# Reading a nanobody interface, substitution by substitution

The target is an RNase H type-1 domain-containing protein from Triticinae, possibly a single domain of it: MVNVDAAVFSQSQRMGIGIVIRNHLGVVLAAKRRYVNQEVNPELAEAMAMRCALEFAEEAGFQSIVVASDCETLVTKVKNVAMDRSQIGAITFDIKRGASKFVSCLFTNINRSCNEAAHVLARSSEHDCGSCWFNVVPDVIRTIICNEQSLIE

The starting binder is a nanobody (VHH): EVQLVESGGGLVQPGGSLTLSCAASGSISNFNYVAWYRQAPGKKRELVAGIFSGKPPDYMDSVKGRFTISRDNAKNSVYLQMNSLRAEDTAVYYCTAAMDVIVNRPQDKYWGQGTLVTVSS

A model of the two together, with the target as the first chain:
Amino acid sequence: MVNVDAAVFSQSQRMGIGIVIRNHLGVVLAAKRRYVNQEVNPELAEAMAMRCALEFAEEAGFQSIVVASDCETLVTKVKNVAMDRSQIGAITFDIKRGASKFVSCLFTNINRSCNEAAHVLARSSEHDCGSCWFNVVPDVIRTIICNEQSLIE
Amino acid sequence: EVQLVESGGGLVQPGGSLTLSCAASGSISNFNYVAWYRQAPGKKRELVAGIFSGKPPDYMDSVKGRFTISRDNAKNSVYLQMNSLRAEDTAVYYCTAAMDVIVNRPQDKYWGQGTLVTVSS
Repeated sequence: MVNVDAAVFSQSQRMGIGIVIRNHLGVVLAAKRRYVNQEVNPELAEAMAMRCALEFAEEAGFQSIVVASDCETLVTKVKNVAMDRSQIGAITFDIKRGASKFVSCLFTNINRSCNEAAHVLARSSEHDCGSCWFNVVPDVIRTIICNEQSLIE
Repeated sequence: EVQLVESGGGLVQPGGSLTLSCAASGSISNFNYVAWYRQAPGKKRELVAGIFSGKPPDYMDSVKGRFTISRDNAKNSVYLQMNSLRAEDTAVYYCTAAMDVIVNRPQDKYWGQGTLVTVSS
């Protein structure tokens, strides 16, 4: 499962992206944090994060993924076939192009409480720009990941 | 409900050409995504070319300028014209179609059985 979130930093006019990829046992397979020198509205920030998540998952060699977002309106727009010429419509098309590179790429809306790891990772980008992790849990989300894994027992 | 059947594969020498055809058992006029994928032995399945409705065709970098994807809604068919074939193009080629590239279930994306293309001297 690919969990994705964005954070908007209004005071610095910036945003952050958090991506956490886990298997069905809650084991972290990959993670990415990215700081973006641009502030946008929250829905557009989530769209930019989702585009980044597809690029990262492809680069990491995954062939079949489920992308999970707590932004219901974005998930609805990504699934909509209608053409949208707005700024968000250009990004949702990029998301569709990225999804076409996978054998299977499904999109689901989840509760914010189920997306805490991605949110904390995105928020942490304000002080620690860009990082990638492979088969390692980022320190900033270690407690969240451990707690979520203990609930699977 | 829709079945896709690929044809036109075979043995061809380097530099040769093939046209792959994909016949659908029903109308594809309302399908907003049609594509060709390929899988070489021991490799992952990869996108070769795709058509999103209302957009120019999209191609993987290694086939740009050599391959042309097209669709004919009147014949319920998708085509891949392959020119200047190389040994690395050897693979099973799969046709796919869906109402959109993003589906709610994996089974809402239709796949053919595949047609083998072998490029060797």

The site spans helical target residues (V78, K79, F93, K96, R97, S100, K101), a strand carrying L106 and F107, and nearby loops. The nanobody meets it with its framework and its binding loops, CDR1, CDR2 and CDR3. Numbering runs sequentially along each chain and follows no antibody scheme.

All structures here, and all gains, losses and ties, are computed rather than measured. Each mutant is made from, and compared with, the best design so far, called the incumbent.

## V101→Y

Q: Binder V101, in CDR3, rests against target K96 and S100. What happens with tyrosine in its place?

A: The mutant is predicted to bind far more weakly, and the starting design stays. No reliable pose emerges, perhaps because the ring is too large for the space beside the helix.

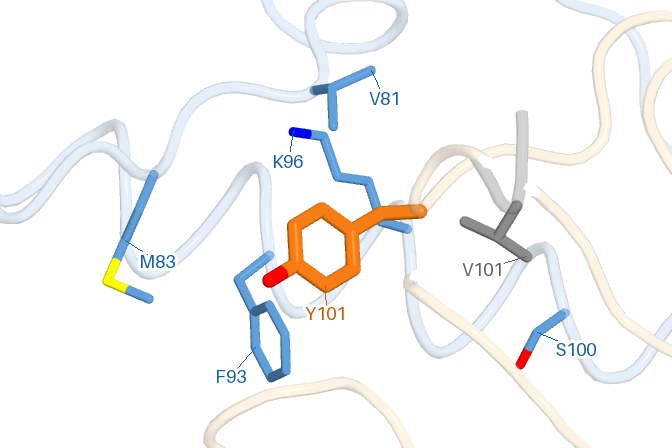
V101→Y near target V81, M83, F93, K96 and S100, with the old side chain gray, the new one orange and target residues blue. Here and below, any dashes link polar atoms that lie close in one sampled model; the description keeps to bonds found in a majority of the models.

## F52→I + I102→V

Q: Binder F52, in CDR2, lies against target F93 and K96, while binder I102, in CDR3, nestles among target V78, K79, K96 and F107. What does trimming both do?

A: This mutant is expected to be a stronger binder and becomes the incumbent. I52 meets target F93 and R97, and V102 keeps isoleucine's partners. Binder D58 gains a salt bridge to target K101, while binder N104 loses its hydrogen bond to target K79. Smaller hydrophobic side chains may seat the loops better, though neither substitution can be credited alone.

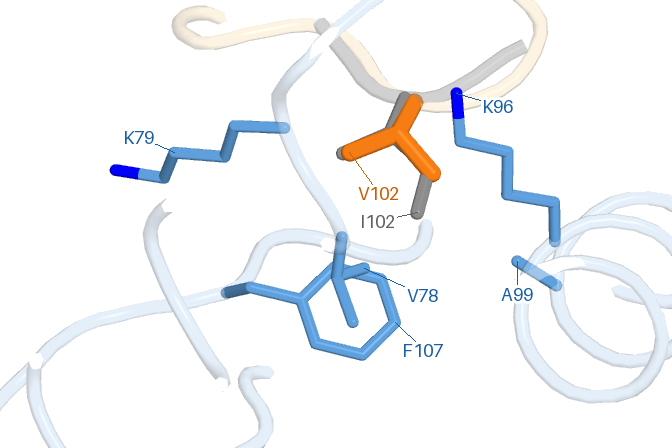
I102→V among target V78, K79, K96, A99 and F107.

## D58→E

Q: In CDR2, D58 now forms a salt bridge with target K101. How does glutamate, with the same charge and a longer reach, compare?

A: It is predicted to be very harmful, so aspartate stays. The complex cannot be modelled with confidence, which suggests that the right charge is not enough and length matters too.

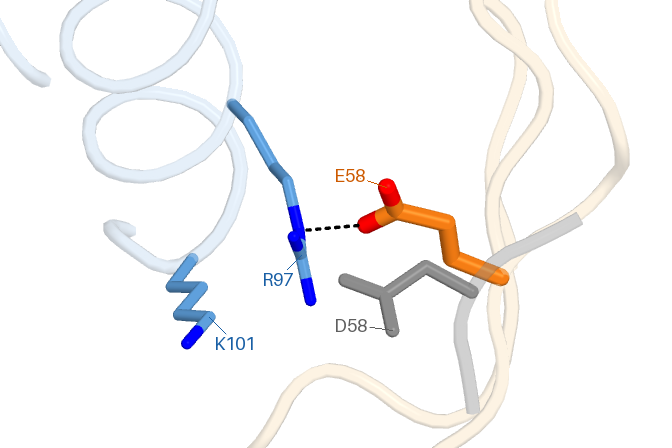
D58→E beside target R97 and K101.

## Y33→F

Q: Binder Y33, in CDR1, leans on target S100. What follows from removing its hydroxyl?

A: The substitution is predicted to be helpful and is carried forward. F33 still covers target S100, while framework Y37 loses a hydrogen bond to the backbone of target F102. These contacts do not explain the gain, though the hydroxyl may have been costly to bury.

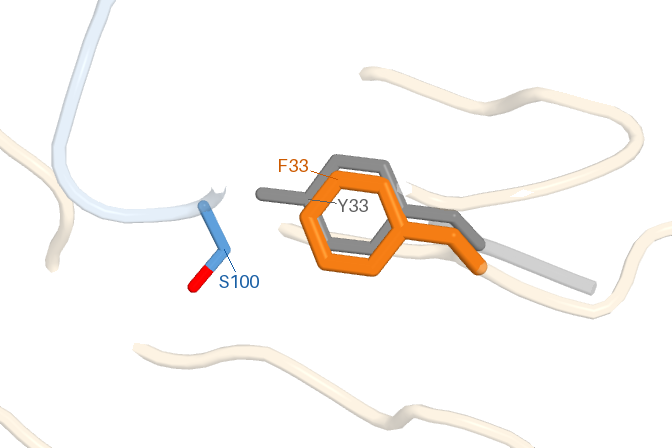
Y33→F against target S100.

## F33→L + N104→Q

Q: Binder F33 covers target S100, and binder N104, in CDR3, only grazes target K79 and L106. How do leucine and glutamine fare here?

A: The mutant is expected to be a much weaker binder and is set aside. Both new residues keep the old partners, and binder Y37 regains its bond to the backbone of target F102. However, binder L47, K55 and D58 lose contact with target S100, M83 and R97, respectively. The nanobody may have shifted, and either substitution could be responsible.

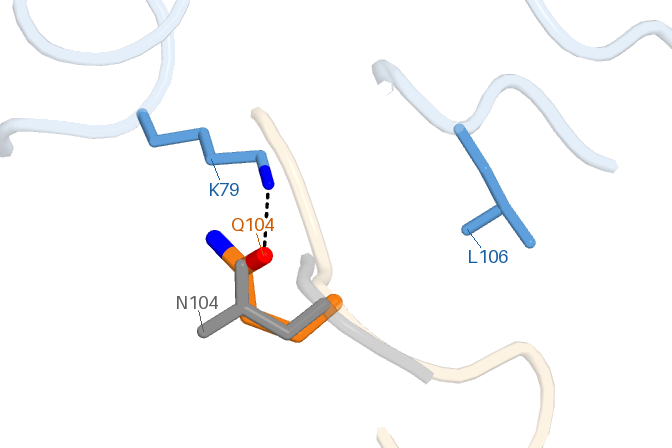
N104→Q near target K79 and L106.

## I52→E

Q: In CDR2, I52 sits against target F93 and R97. What does glutamate do between an aromatic ring and a positive charge?

A: Binding is predicted to be far weaker, and I52 remains. No trustworthy pose is found. Burying a charge against target F93 probably costs more than pairing with the arginine could repay.

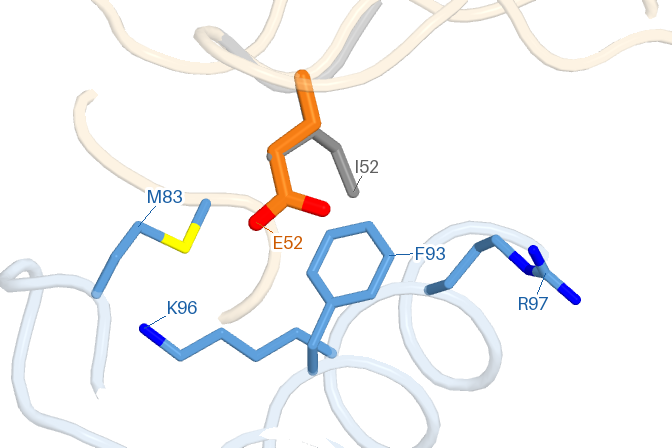
I52→E laid onto the incumbent's pose, with target M83, F93, K96 and R97.

## K55→H + R105→N

Q: Binder K55, in CDR2, lies along target M83 and F93, and binder R105, in CDR3, just brushes target L106. What comes of replacing both positive residues?

A: The pair is predicted to be harmless but no improvement, so the incumbent stands. H55 keeps lysine's partners, and N105 has no lasting contact with the target. Neither charge appears essential.

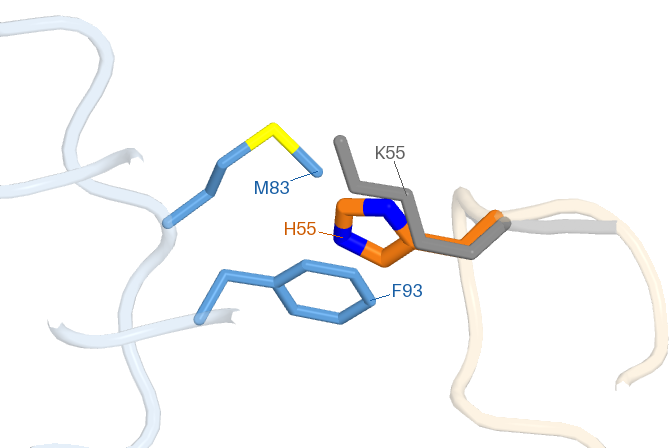
K55→H beside target M83 and F93.

## V101→T + N104→L

Q: Within CDR3, V101 touches target K96 and S100, while N104 skims target K79 and L106. What if the first turns polar and the second hydrophobic?

A: The mutant is predicted to bind much more weakly and is dropped. It has no dependable pose. Threonine resembles valine in shape but may bury an unpaired hydroxyl, although the leucine could also contribute.

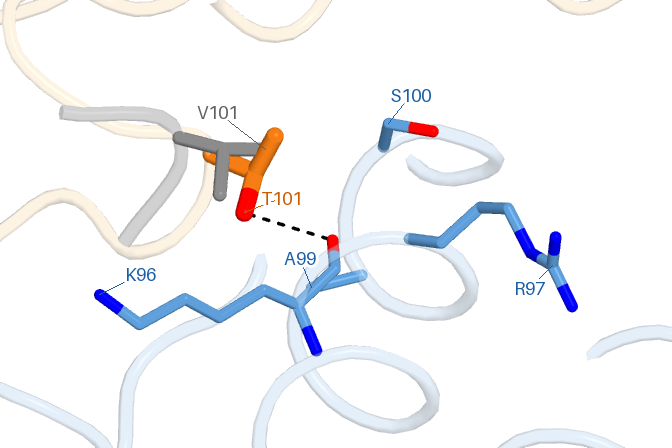
V101→T near target K96, R97, A99 and S100.

## K55→Y

Q: Binder K55 contacts the hydrophobic target residues M83 and F93. How does an aromatic ring compare at this CDR2 position?

A: Predicted binding is about the same, and lysine is retained. Y55 touches the same residues, while binder V102 loses contact with target K96. Lysine, histidine and tyrosine may all offer enough nonpolar surface for this patch.

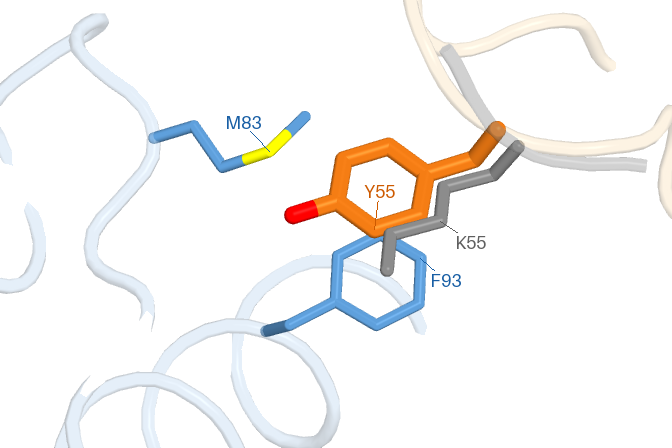
K55→Y beside target M83 and F93.

## N104→D

Q: Binder N104 makes only glancing contact with target K79 and L106. What does a negative charge do in this part of CDR3?

A: The effect is predicted to be neutral, leaving the incumbent in place. D104 forms a salt bridge with target K79, while binder D58 loses contact with target R97. An exposed ion pair often gains little, since water already solvates both charges well, and that may apply here.

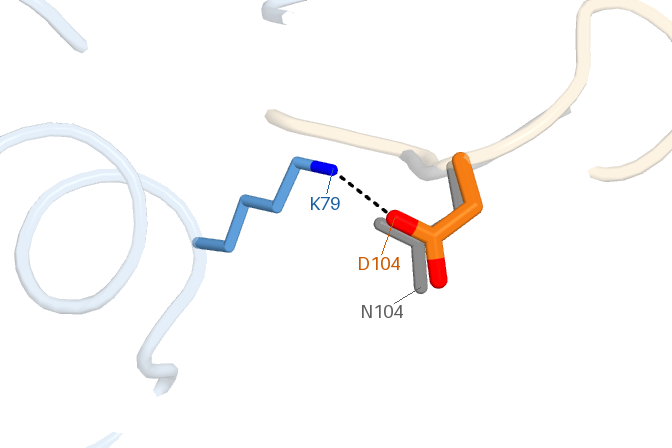
N104→D with target K79.

## K109→Y

Q: Binder K109, in CDR3, hydrogen-bonds to the backbone of target F102 and V103. What happens when tyrosine takes over?

A: A far weaker binder is expected, so K109 stays. The mutant cannot be placed reliably on the target. Lysine's flexible chain and ammonium group can serve neighbouring backbone carbonyls in a way that a rigid phenol probably cannot.

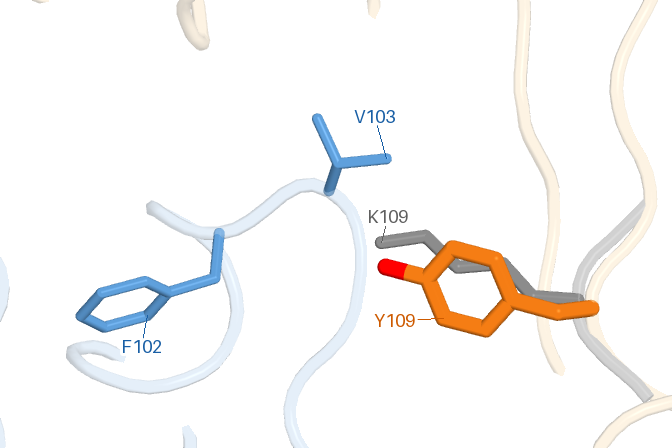
K109→Y laid onto the incumbent's pose, with target F102 and V103.

## F33→T

Q: In CDR1, F33 rests on target S100. How does a small polar residue fare opposite that serine?

A: The substitution is predicted to be very harmful and is not kept. No convincing complex emerges. Together with the leucine-containing mutant, this suggests that the position needs a broad, flat ring.

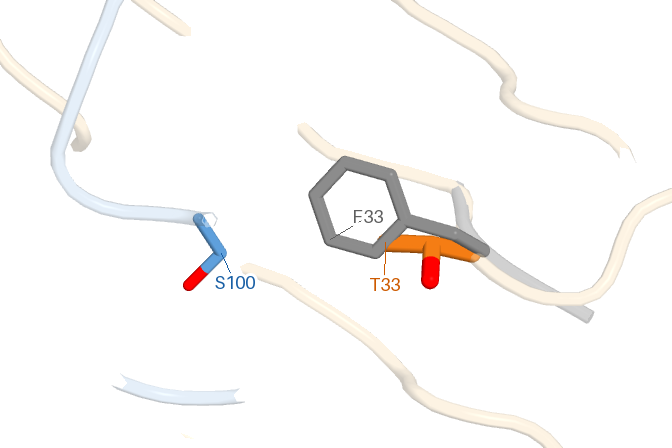
F33→T laid onto the incumbent's pose, with target S100.

## D100→N

Q: Binder D100, in CDR3, touches target V81 and forms a salt bridge with target K96. What does the matching neutral amide do?

A: The mutant is predicted to bind more tightly and becomes the incumbent. N100 stays on target V81 and trades the salt bridge for a hydrogen bond to the backbone of target K79. Binder N32 now reaches target V81 too, while binder L47 leaves target S100. Unlike aspartate, asparagine has a side chain that can donate a hydrogen bond, which may suit this backbone better.

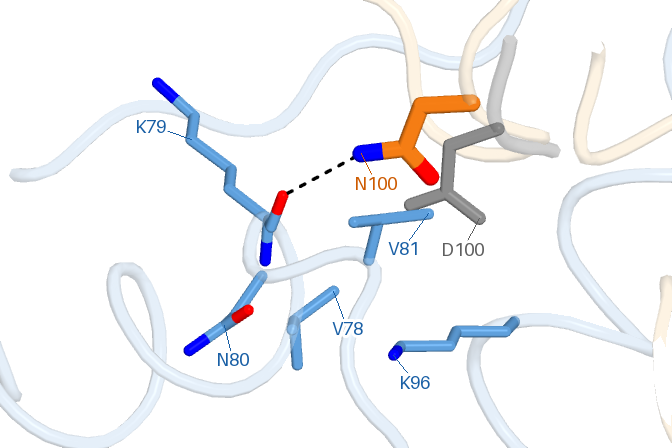
D100→N among target V78, K79, N80, V81 and K96.

## V101→T + P106→I

Q: In CDR3, V101 meets target K96 and S100, and P106 lies on target L106. What do threonine and isoleucine do together?

A: Much weaker binding is predicted, and the incumbent holds. The pose is too uncertain to read. Both mutants carrying T101 fare badly, which casts suspicion on it, but neither isolates it, and losing proline may also loosen the loop.

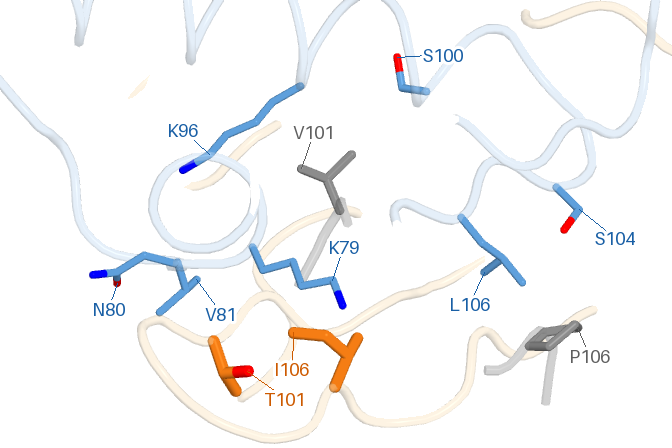
V101→T + P106→I laid onto the incumbent's pose, with target K79, N80, V81, K96, S100, S104 and L106.

## V102→L

Q: Binder V102, in CDR3, sits among target V78, K79, K96 and F107. How does leucine, one carbon larger, compare?

A: The mutant is expected to be a far weaker binder, so valine remains. No credible pose is found. Isoleucine, the same size as leucine, is accommodated in the starting design, so the likely issue is shape: valine and isoleucine branch next to the backbone, and leucine farther out.

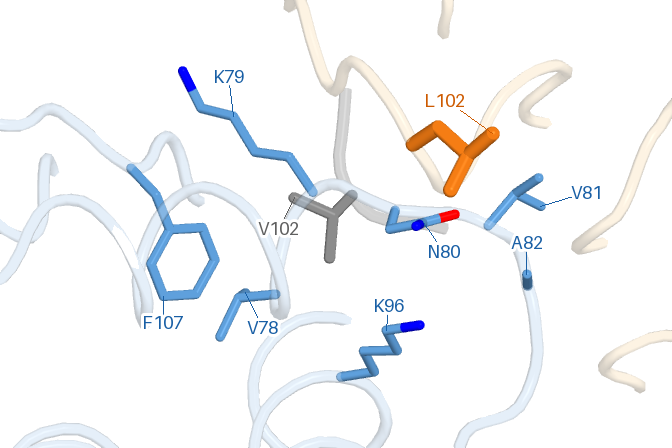
V102→L laid onto the incumbent's pose, with target V78, K79, N80, V81, A82, K96 and F107.

## Y33→F + F52→I + D100→N + I102→V

The best design of the series combines these substitutions: EVQLVESGGGLVQPGGSLTLSCAASGSISNFNFVAWYRQAPGKKRELVAGIISGKPPDYMDSVKGRFTISRDNAKNSVYLQMNSLRAEDTAVYYCTAAMNVVVNRPQDKYWGQGTLVTVSS

It is predicted to bind far more tightly than the starting design, and its interface is modelled with confidence.

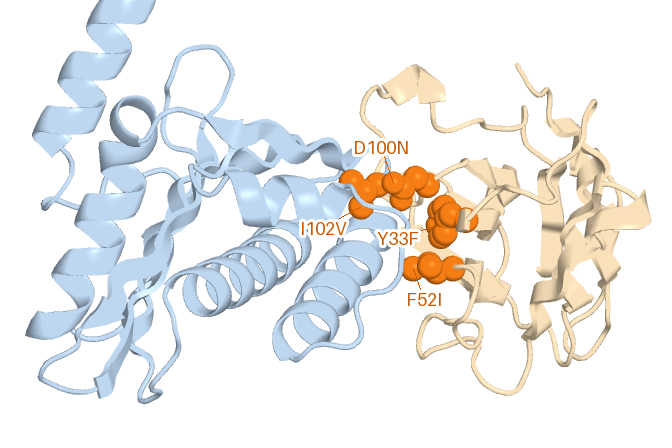
The whole final complex, with the target pale blue, the binder pale orange and the side chains that differ from the start as orange spheres.

## What this target wants from a binder

The predictions favor closely fitted nonpolar side chains against the target's helices. On the binder, that means phenylalanine at 33 over target S100, isoleucine at 52 against target F93 and R97, valine at 101 beside target K96, and valine at 102 reaching target V78 and F107.

Around this core, they favor hydrogen bonds to the target's backbone: from binder N100 to target K79, from binder K109 to target F102 and V103, and from framework Y37 and K44, which are not varied here, to target S100 and G61. Salt bridges appear less valuable, since adding one at binder 104 changes little and giving one up at binder 100 accompanies a gain. Binder positions 55 and 105 tolerate the replacements tried.

The predictions argue against a bulky ring at binder 101 or 109, glutamate at 52 or 58, loss of the ring at 33, and leucine at 102. Threonine at 101 is also suspect, though it appears only alongside other substitutions.